Our target was a bacterial haloacid dehalogenase-like hydrolase, or possibly one domain of it, with this sequence: MKIGVDFDNTIINYDMVFNRAGCEMGLIPDNLEPGKNSVRDYLRRVGKEDDWTWLQGYVYGTQLHHAEPYRGVMDFFRFCDENSITACIISHKTRYPYAGDKHDLHRSARMWIENNGFSVDVYFEDTKTAKVDRINTLGCGIFIDDLPEFLSLPGFPAGLVKILFDPSGKQRVAGDAQGWLHAGSWEQVLEMTKPYISRTLS

We started from this 73-residue minibinder: MSPELKALKFKYNLSESFLNLLIDRYERKQAGEDIDNEPGSEDLIDATPEAIAAQRKRFLEAKAAYQAGLKAQ

The structures and the effects of every mutation were inferred from computed models, and nothing was measured.

The site had two sides. On one, the binder's two helices lay against a helical stretch of the target bearing Glu49, Asp50, Asp51, Thr53 and Trp54. On the other, the binder's connecting loop reached the target's His92 to Thr94, Tyr98, and Asp126 to Thr129.

We began in that loop, changing Asn37 to Leu and Pro39 to Ser. With this pair, predicted affinity fell sharply, and no reliable pose emerged. Asn37 had hydrogen-bonded to the target's Thr129 and Lys128 backbone, while Pro39 had nestled against its His92, Lys93, Thr94 and Asp126. Leucine's side chain cannot make such bonds, and serine offers less nonpolar surface, so either could have been responsible.

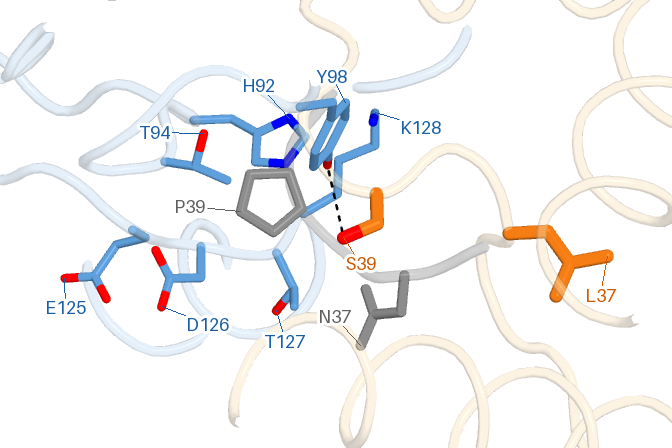
Asn37 to Leu and Pro39 to Ser, with old side chains gray, new ones orange, and target residues including His92, Asp126 and Lys128 blue. Throughout, dashed lines are the polar contacts of just the one model drawn; the text counts only contacts that most of the models share.

Glu38 to Ser was expected to raise affinity, and it became the current lead. The glutamate had only grazed the target's His92, Tyr98 and Asp126, whereas serine hydrogen-bonded to Tyr98. Farther off, the binder's Arg58 gained a salt bridge to the target's Asp50 as Lys11 lost its own. The new hydrogen bond may have helped, as may removing a negative charge near Asp126.

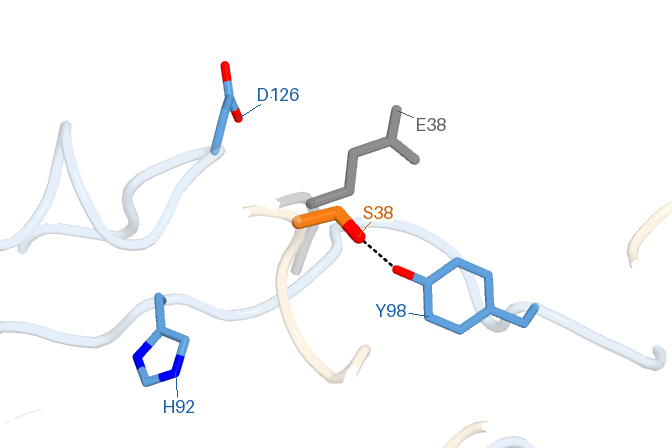
Glu38 to Ser, beside the target's His92, Tyr98 and Asp126.

The Lys11 to Gln variant brought no predicted gain and no loss, so the lead stood. In the first helix, a salt bridge to the target's Asp51 became a hydrogen bond, and the binder's Ser38 let go of Tyr98. Apparently a neutral polar partner served Asp51 about as well as a charged one.

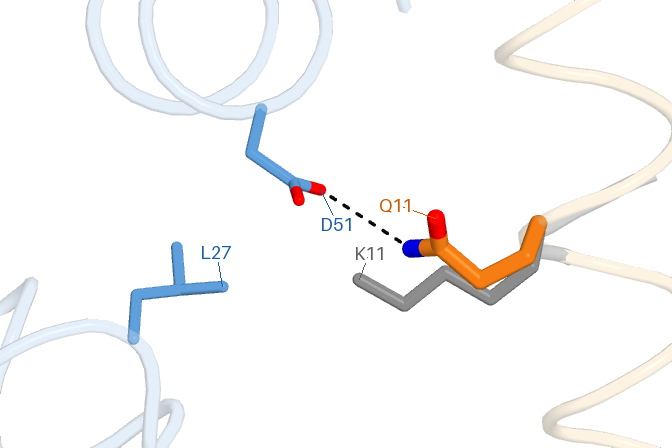
Lys11 to Gln, with the target's Leu27 and Asp51.

We then modeled Glu42 to Lys with Ile45 to Val, which appeared to impair binding severely and left the pose uncertain. Glu42 had formed a salt bridge with the target's Lys128, and Ile45 had rested on its Glu49. Reversing the charge plausibly turned attraction into repulsion, though we could not separate that from shortening the isoleucine.

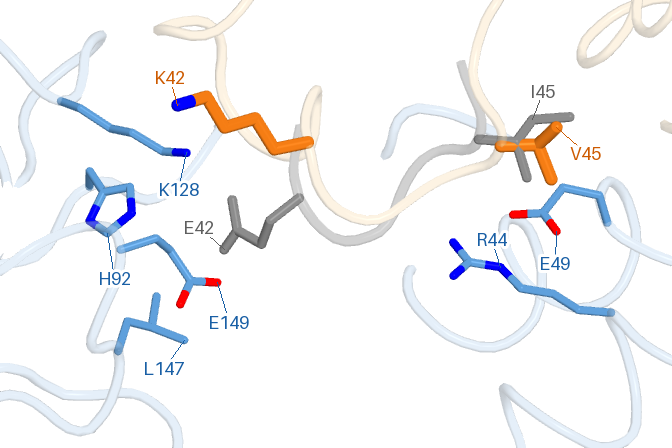
Glu42 to Lys and Ile45 to Val, laid onto the earlier design's pose near the target's Arg44, Glu49 and Lys128.

With Ile45 changed to Leu, the binder was predicted to bind less strongly. Leucine still lay against the target's Glu49 and added a hydrogen bond to it from the backbone, while the backbones of the binder's Asn37 and Ser38 bonded to the target's His92. So the contacts did not explain the decline.

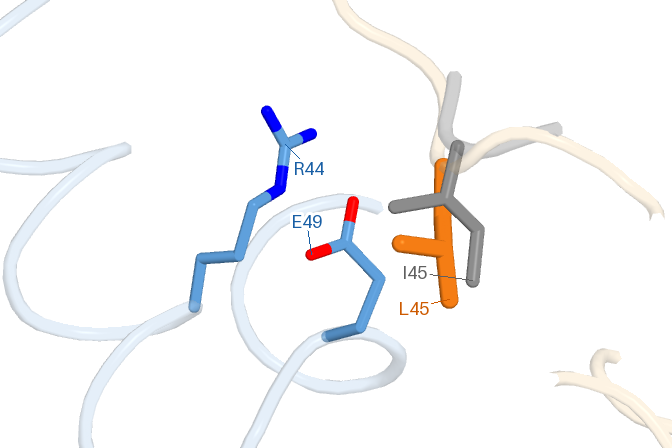
Ile45 to Leu, beside the target's Arg44 and Glu49.

After Ile45 to His, the complex was predicted to form less readily than with the current lead. Histidine touched the target's Glu49 much as leucine had, but the binder lost Ser38's bond to Tyr98 and Arg58's salt bridge to Asp51. Perhaps isoleucine, which branches close to the backbone, held the loop in a shape that neither replacement favored.

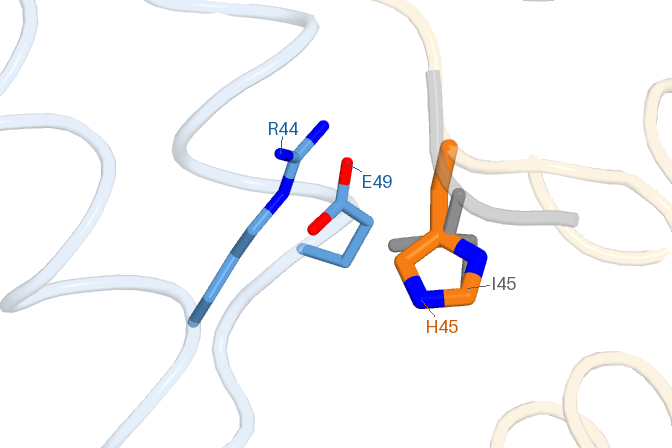
Ile45 to His, with the target's Arg44 and Glu49.

With Leu44 changed to Trp, predicted affinity dropped steeply. Leucine had leaned on the target's Tyr98, and tryptophan reached Thr53 as well. But the binder shifted, and its Asn37 lost contact with the target's Thr127 and Lys128. The large ring probably could not fit without displacing the loop.

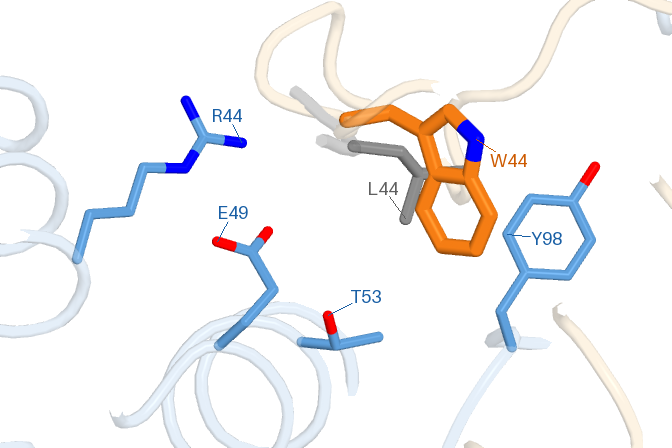
Leu44 to Trp, among the target's Arg44, Glu49, Thr53 and Tyr98.

Ser15 to Asp, in the first helix, was expected to lower affinity greatly. Serine had hardly touched the target's Asp50, but aspartate put a negative charge close to it. The binder's Gln55 also stopped packing on Asp50, and Arg58 lost its salt bridge to Asp51. Repulsion was the likely cause, so a position with little contact could still matter.

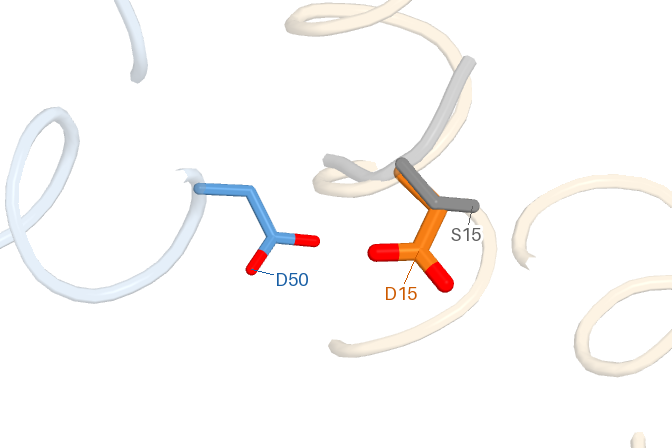
Ser15 to Asp, next to the target's Asp50.

The variant combining Ser15 to His and Leu44 to Gln was predicted to bind far worse and had no dependable pose. Histidine may have crowded the target's Asp50, and glutamine put a polar group where leucine had covered its Tyr98. We could not apportion the blame.

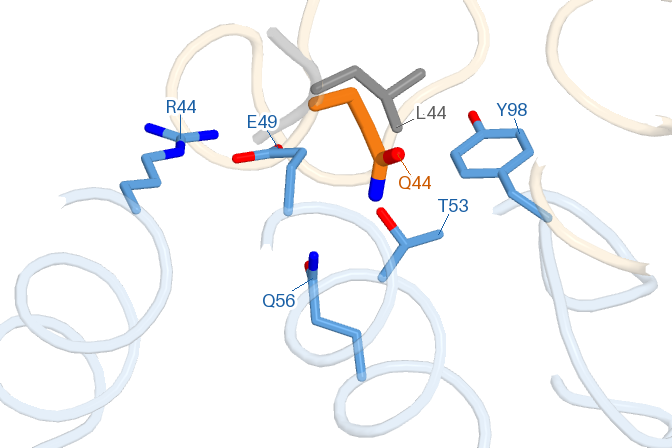
Leu44 to Gln, near the target's Thr53, Gln56 and Tyr98.

Next we modeled Lys11 to Gln with Pro39 to Ala, which appeared to enhance binding, and both were carried into the current lead. Gln11 again hydrogen-bonded to the target's Asp51. Ala39 kept proline's packing and its backbone bond to Tyr98, and added backbone bonds to the target's His92 and Asp126, although the binder's Glu42 lost its salt bridge. Since Gln11 alone had changed little, alanine was the likelier contributor. It frees a backbone NH that proline lacks, while remaining small and nonpolar.

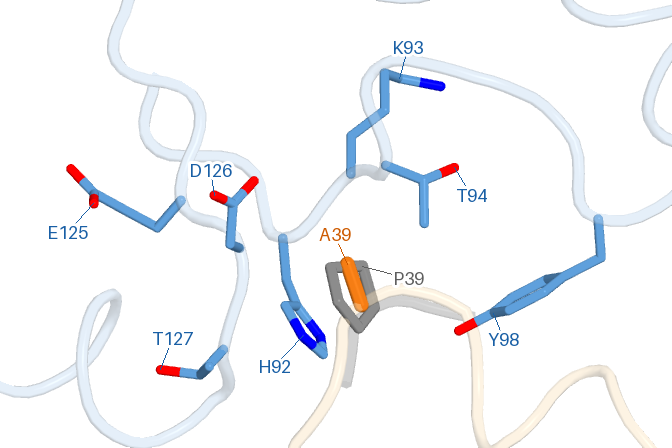
Pro39 to Ala, against the target's His92, Lys93, Thr94, Tyr98 and Asp126.

Given Phe18 to Ala and Ala39 to Val, the binder was predicted to bind much less strongly. Phe18 had spanned the target's Glu49, Asp50 and Thr53, but alanine reached only Asp50. Val39 touched just Tyr98, giving up the packing and backbone bonds that Ala39 had made, and the pose moved. Lost helix packing, an overfilled niche, or both could account for this.

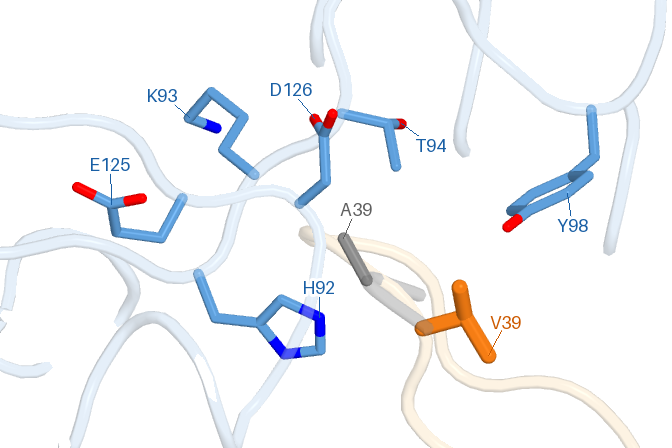
Ala39 to Val, with the target's His92, Thr94, Tyr98 and Asp126.

After Arg58 to Val, in the second helix, the complex was predicted to form about as readily, and the lead was unchanged. Arginine had lain along the target's Lys48 and formed salt bridges with Asp50 and Asp51, while valine scarcely reached the surface. Those bridges may have been worth little, or new contacts from the binder's Ser41 to the target's Asp8, Lys36 and Tyr60 may have compensated.

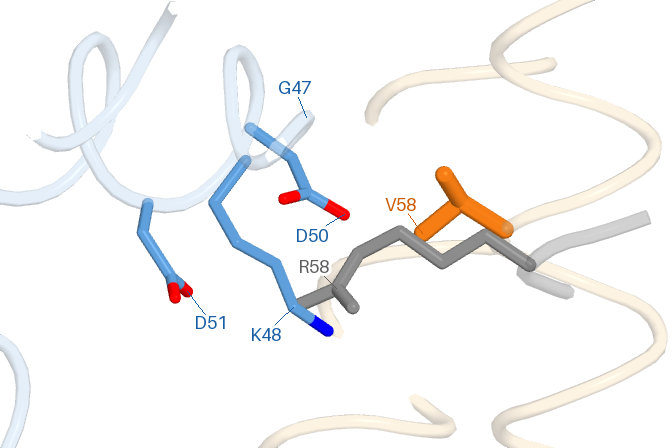
Arg58 to Val, facing the target's Gly47, Lys48, Asp50 and Asp51.

With Leu44 changed to Ala, predicted affinity fell. Alanine no longer reached the target's Tyr98 and only brushed its Arg44 and Glu49. As with tryptophan, the binder shifted and Asn37 lost contacts with the target's Thr127 and Lys128. This suggested that leucine was a well-sized spacer that positioned the rest of the loop.

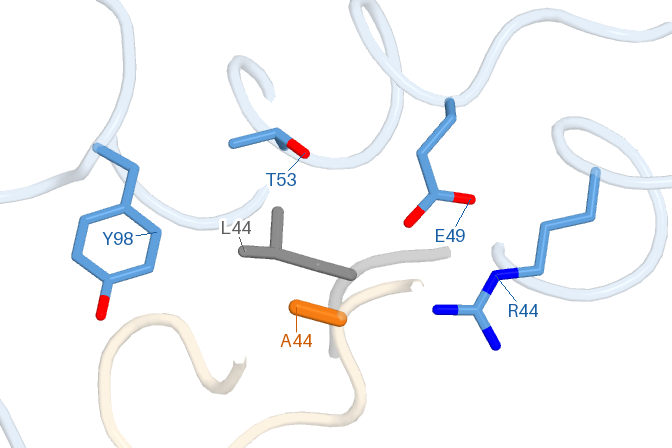
Leu44 to Ala, near the target's Arg44, Glu49, Thr53 and Tyr98.

Gln55 to Leu with Arg58 to Lys was expected to lower affinity. Lysine preserved the salt bridges to the target's Asp50 and Asp51, though not the contact with Lys48. Leu55 still touched Asp50 but could not hydrogen-bond to it as glutamine had. Because position 58 had tolerated even valine, the leucine was the stronger suspect, but it was not tried alone.

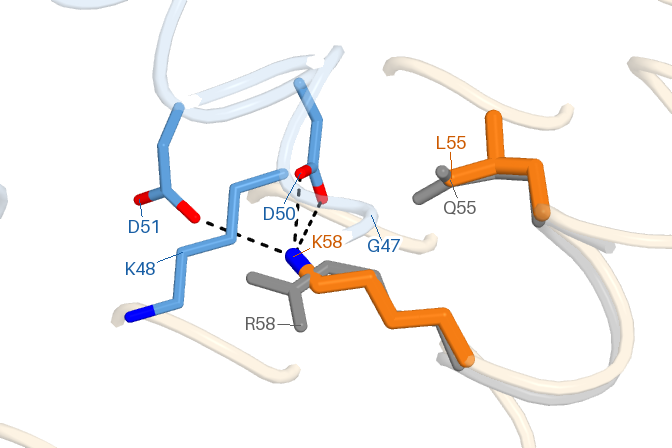
Gln55 to Leu and Arg58 to Lys, with the target's Lys48, Asp50 and Asp51.

The variant with Leu21 to Trp and Gln55 to Lys was predicted to bind far worse, and the model found no convincing placement for it. Leu21 had rested on the target's Tyr98, where tryptophan may have been too bulky. Lysine might seem a natural partner for the target's Asp50, but it replaced an established hydrogen bond, and its own effect remained unknown.

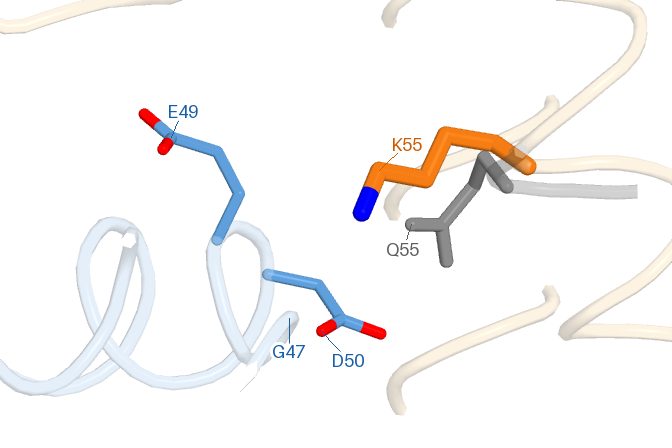
Gln55 to Lys, near the target's Gly47, Glu49 and Asp50.

We modeled Ser38 back to Glu together with Ser41 to Ala. This appeared to enhance binding, and the pair entered the current lead. Ser38 had been making a backbone bond to the target's His92, whereas Glu38 only skimmed the surface, and position 41 had little contact before or after. The binder's Asn37 and Ala39 also released His92, while Glu42 hydrogen-bonded to it and regained its salt bridge to the target's Lys128. That rearrangement may explain the gain, though neither mutation could be credited alone. Serine's earlier advantage at 38 may have depended on its neighbors.

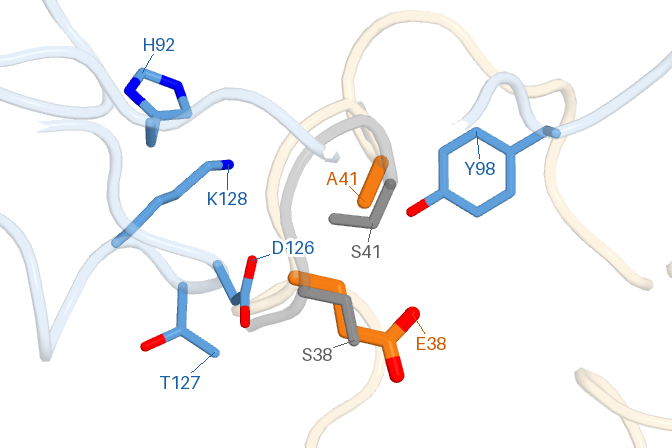
Ser38 to Glu and Ser41 to Ala, beside the target's His92, Tyr98, Asp126 and Lys128.

With Phe18 to Trp and Asp43 to Phe, the binder was predicted to bind much less strongly. Trp18 covered the same target residues as phenylalanine had. Phe43 lay against the target's Lys36 but gave up aspartate's salt bridge to it, along with the contacts to Gln56. Losing that charge pair was a plausible cause, although the larger ring at 18 could have contributed.

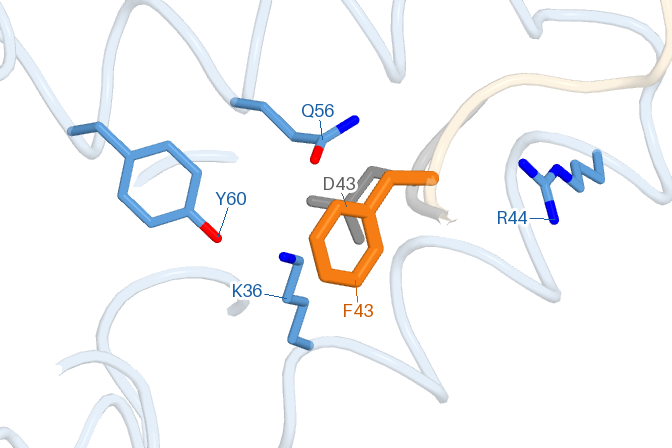
Asp43 to Phe, among the target's Lys36, Arg44, Gln56 and Tyr60.

After Asp36 to Pro and Ile45 to Lys, the complex was predicted to form far less readily. Asp36 had bonded through its backbone to the target's Lys128. Proline made no lasting contact, and neighboring Asn37 lost its hold on Thr127 and Lys128. Lys45 touched the target's Glu49 without forming a salt bridge. Proline may have distorted the loop, but replacing Ile45 had also been costly on its own.

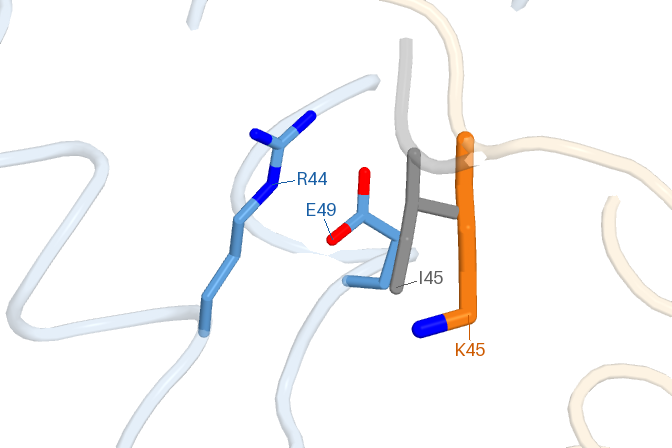
Ile45 to Lys, beside the target's Arg44 and Glu49.

The best design overall was therefore the lead that restored Glu38, and its sequence was this: MSPELKALKFQYNLSESFLNLLIDRYERKQAGEDIDNEAGAEDLIDATPEAIAAQRKRFLEAKAAYQAGLKAQ

It differed from the start by Lys11 to Gln, Pro39 to Ala and Ser41 to Ala. It was predicted to bind far better, with a confidently modeled interface.

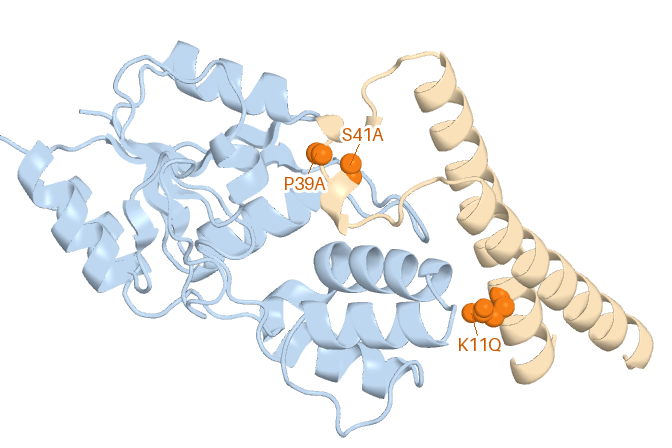
The whole final complex, with the target pale blue, the binder pale orange, and side chains that differ from the start as orange spheres.

So what did this target want? Along the binder's helices, the predictions favored hydrophobic Phe10, Leu14 and Phe18 over the target's Glu49 to Trp54 stretch, and Leu21 on its Tyr98. Polar Gln11 and Gln55 met the target's Asp51 and Asp50, while Arg58 was replaceable.

In the loop, the models favored Asn37 hydrogen-bonding to the target's Lys128 and Thr129, and a small Ala39 with its backbone free to bond to Asp126. Acidic Glu42 and Asp43 paired with the target's Lys128 and Lys36, and Ala41 did well alongside Glu38. Medium-sized Leu44 suited the target's Tyr98, and Ile45 suited its Glu49.

The predictions argued against an acid at binder position 15, a much larger or smaller residue at 44, and replacing Ile45. More tentatively, since these came in paired mutations, they disfavored proline at 36, extra bulk at 21 or 39, and losing the side chains of Asn37, Glu42, Asp43 or Gln55. Above all, they favored keeping the loop seated, since added contacts did not make up for displacing it.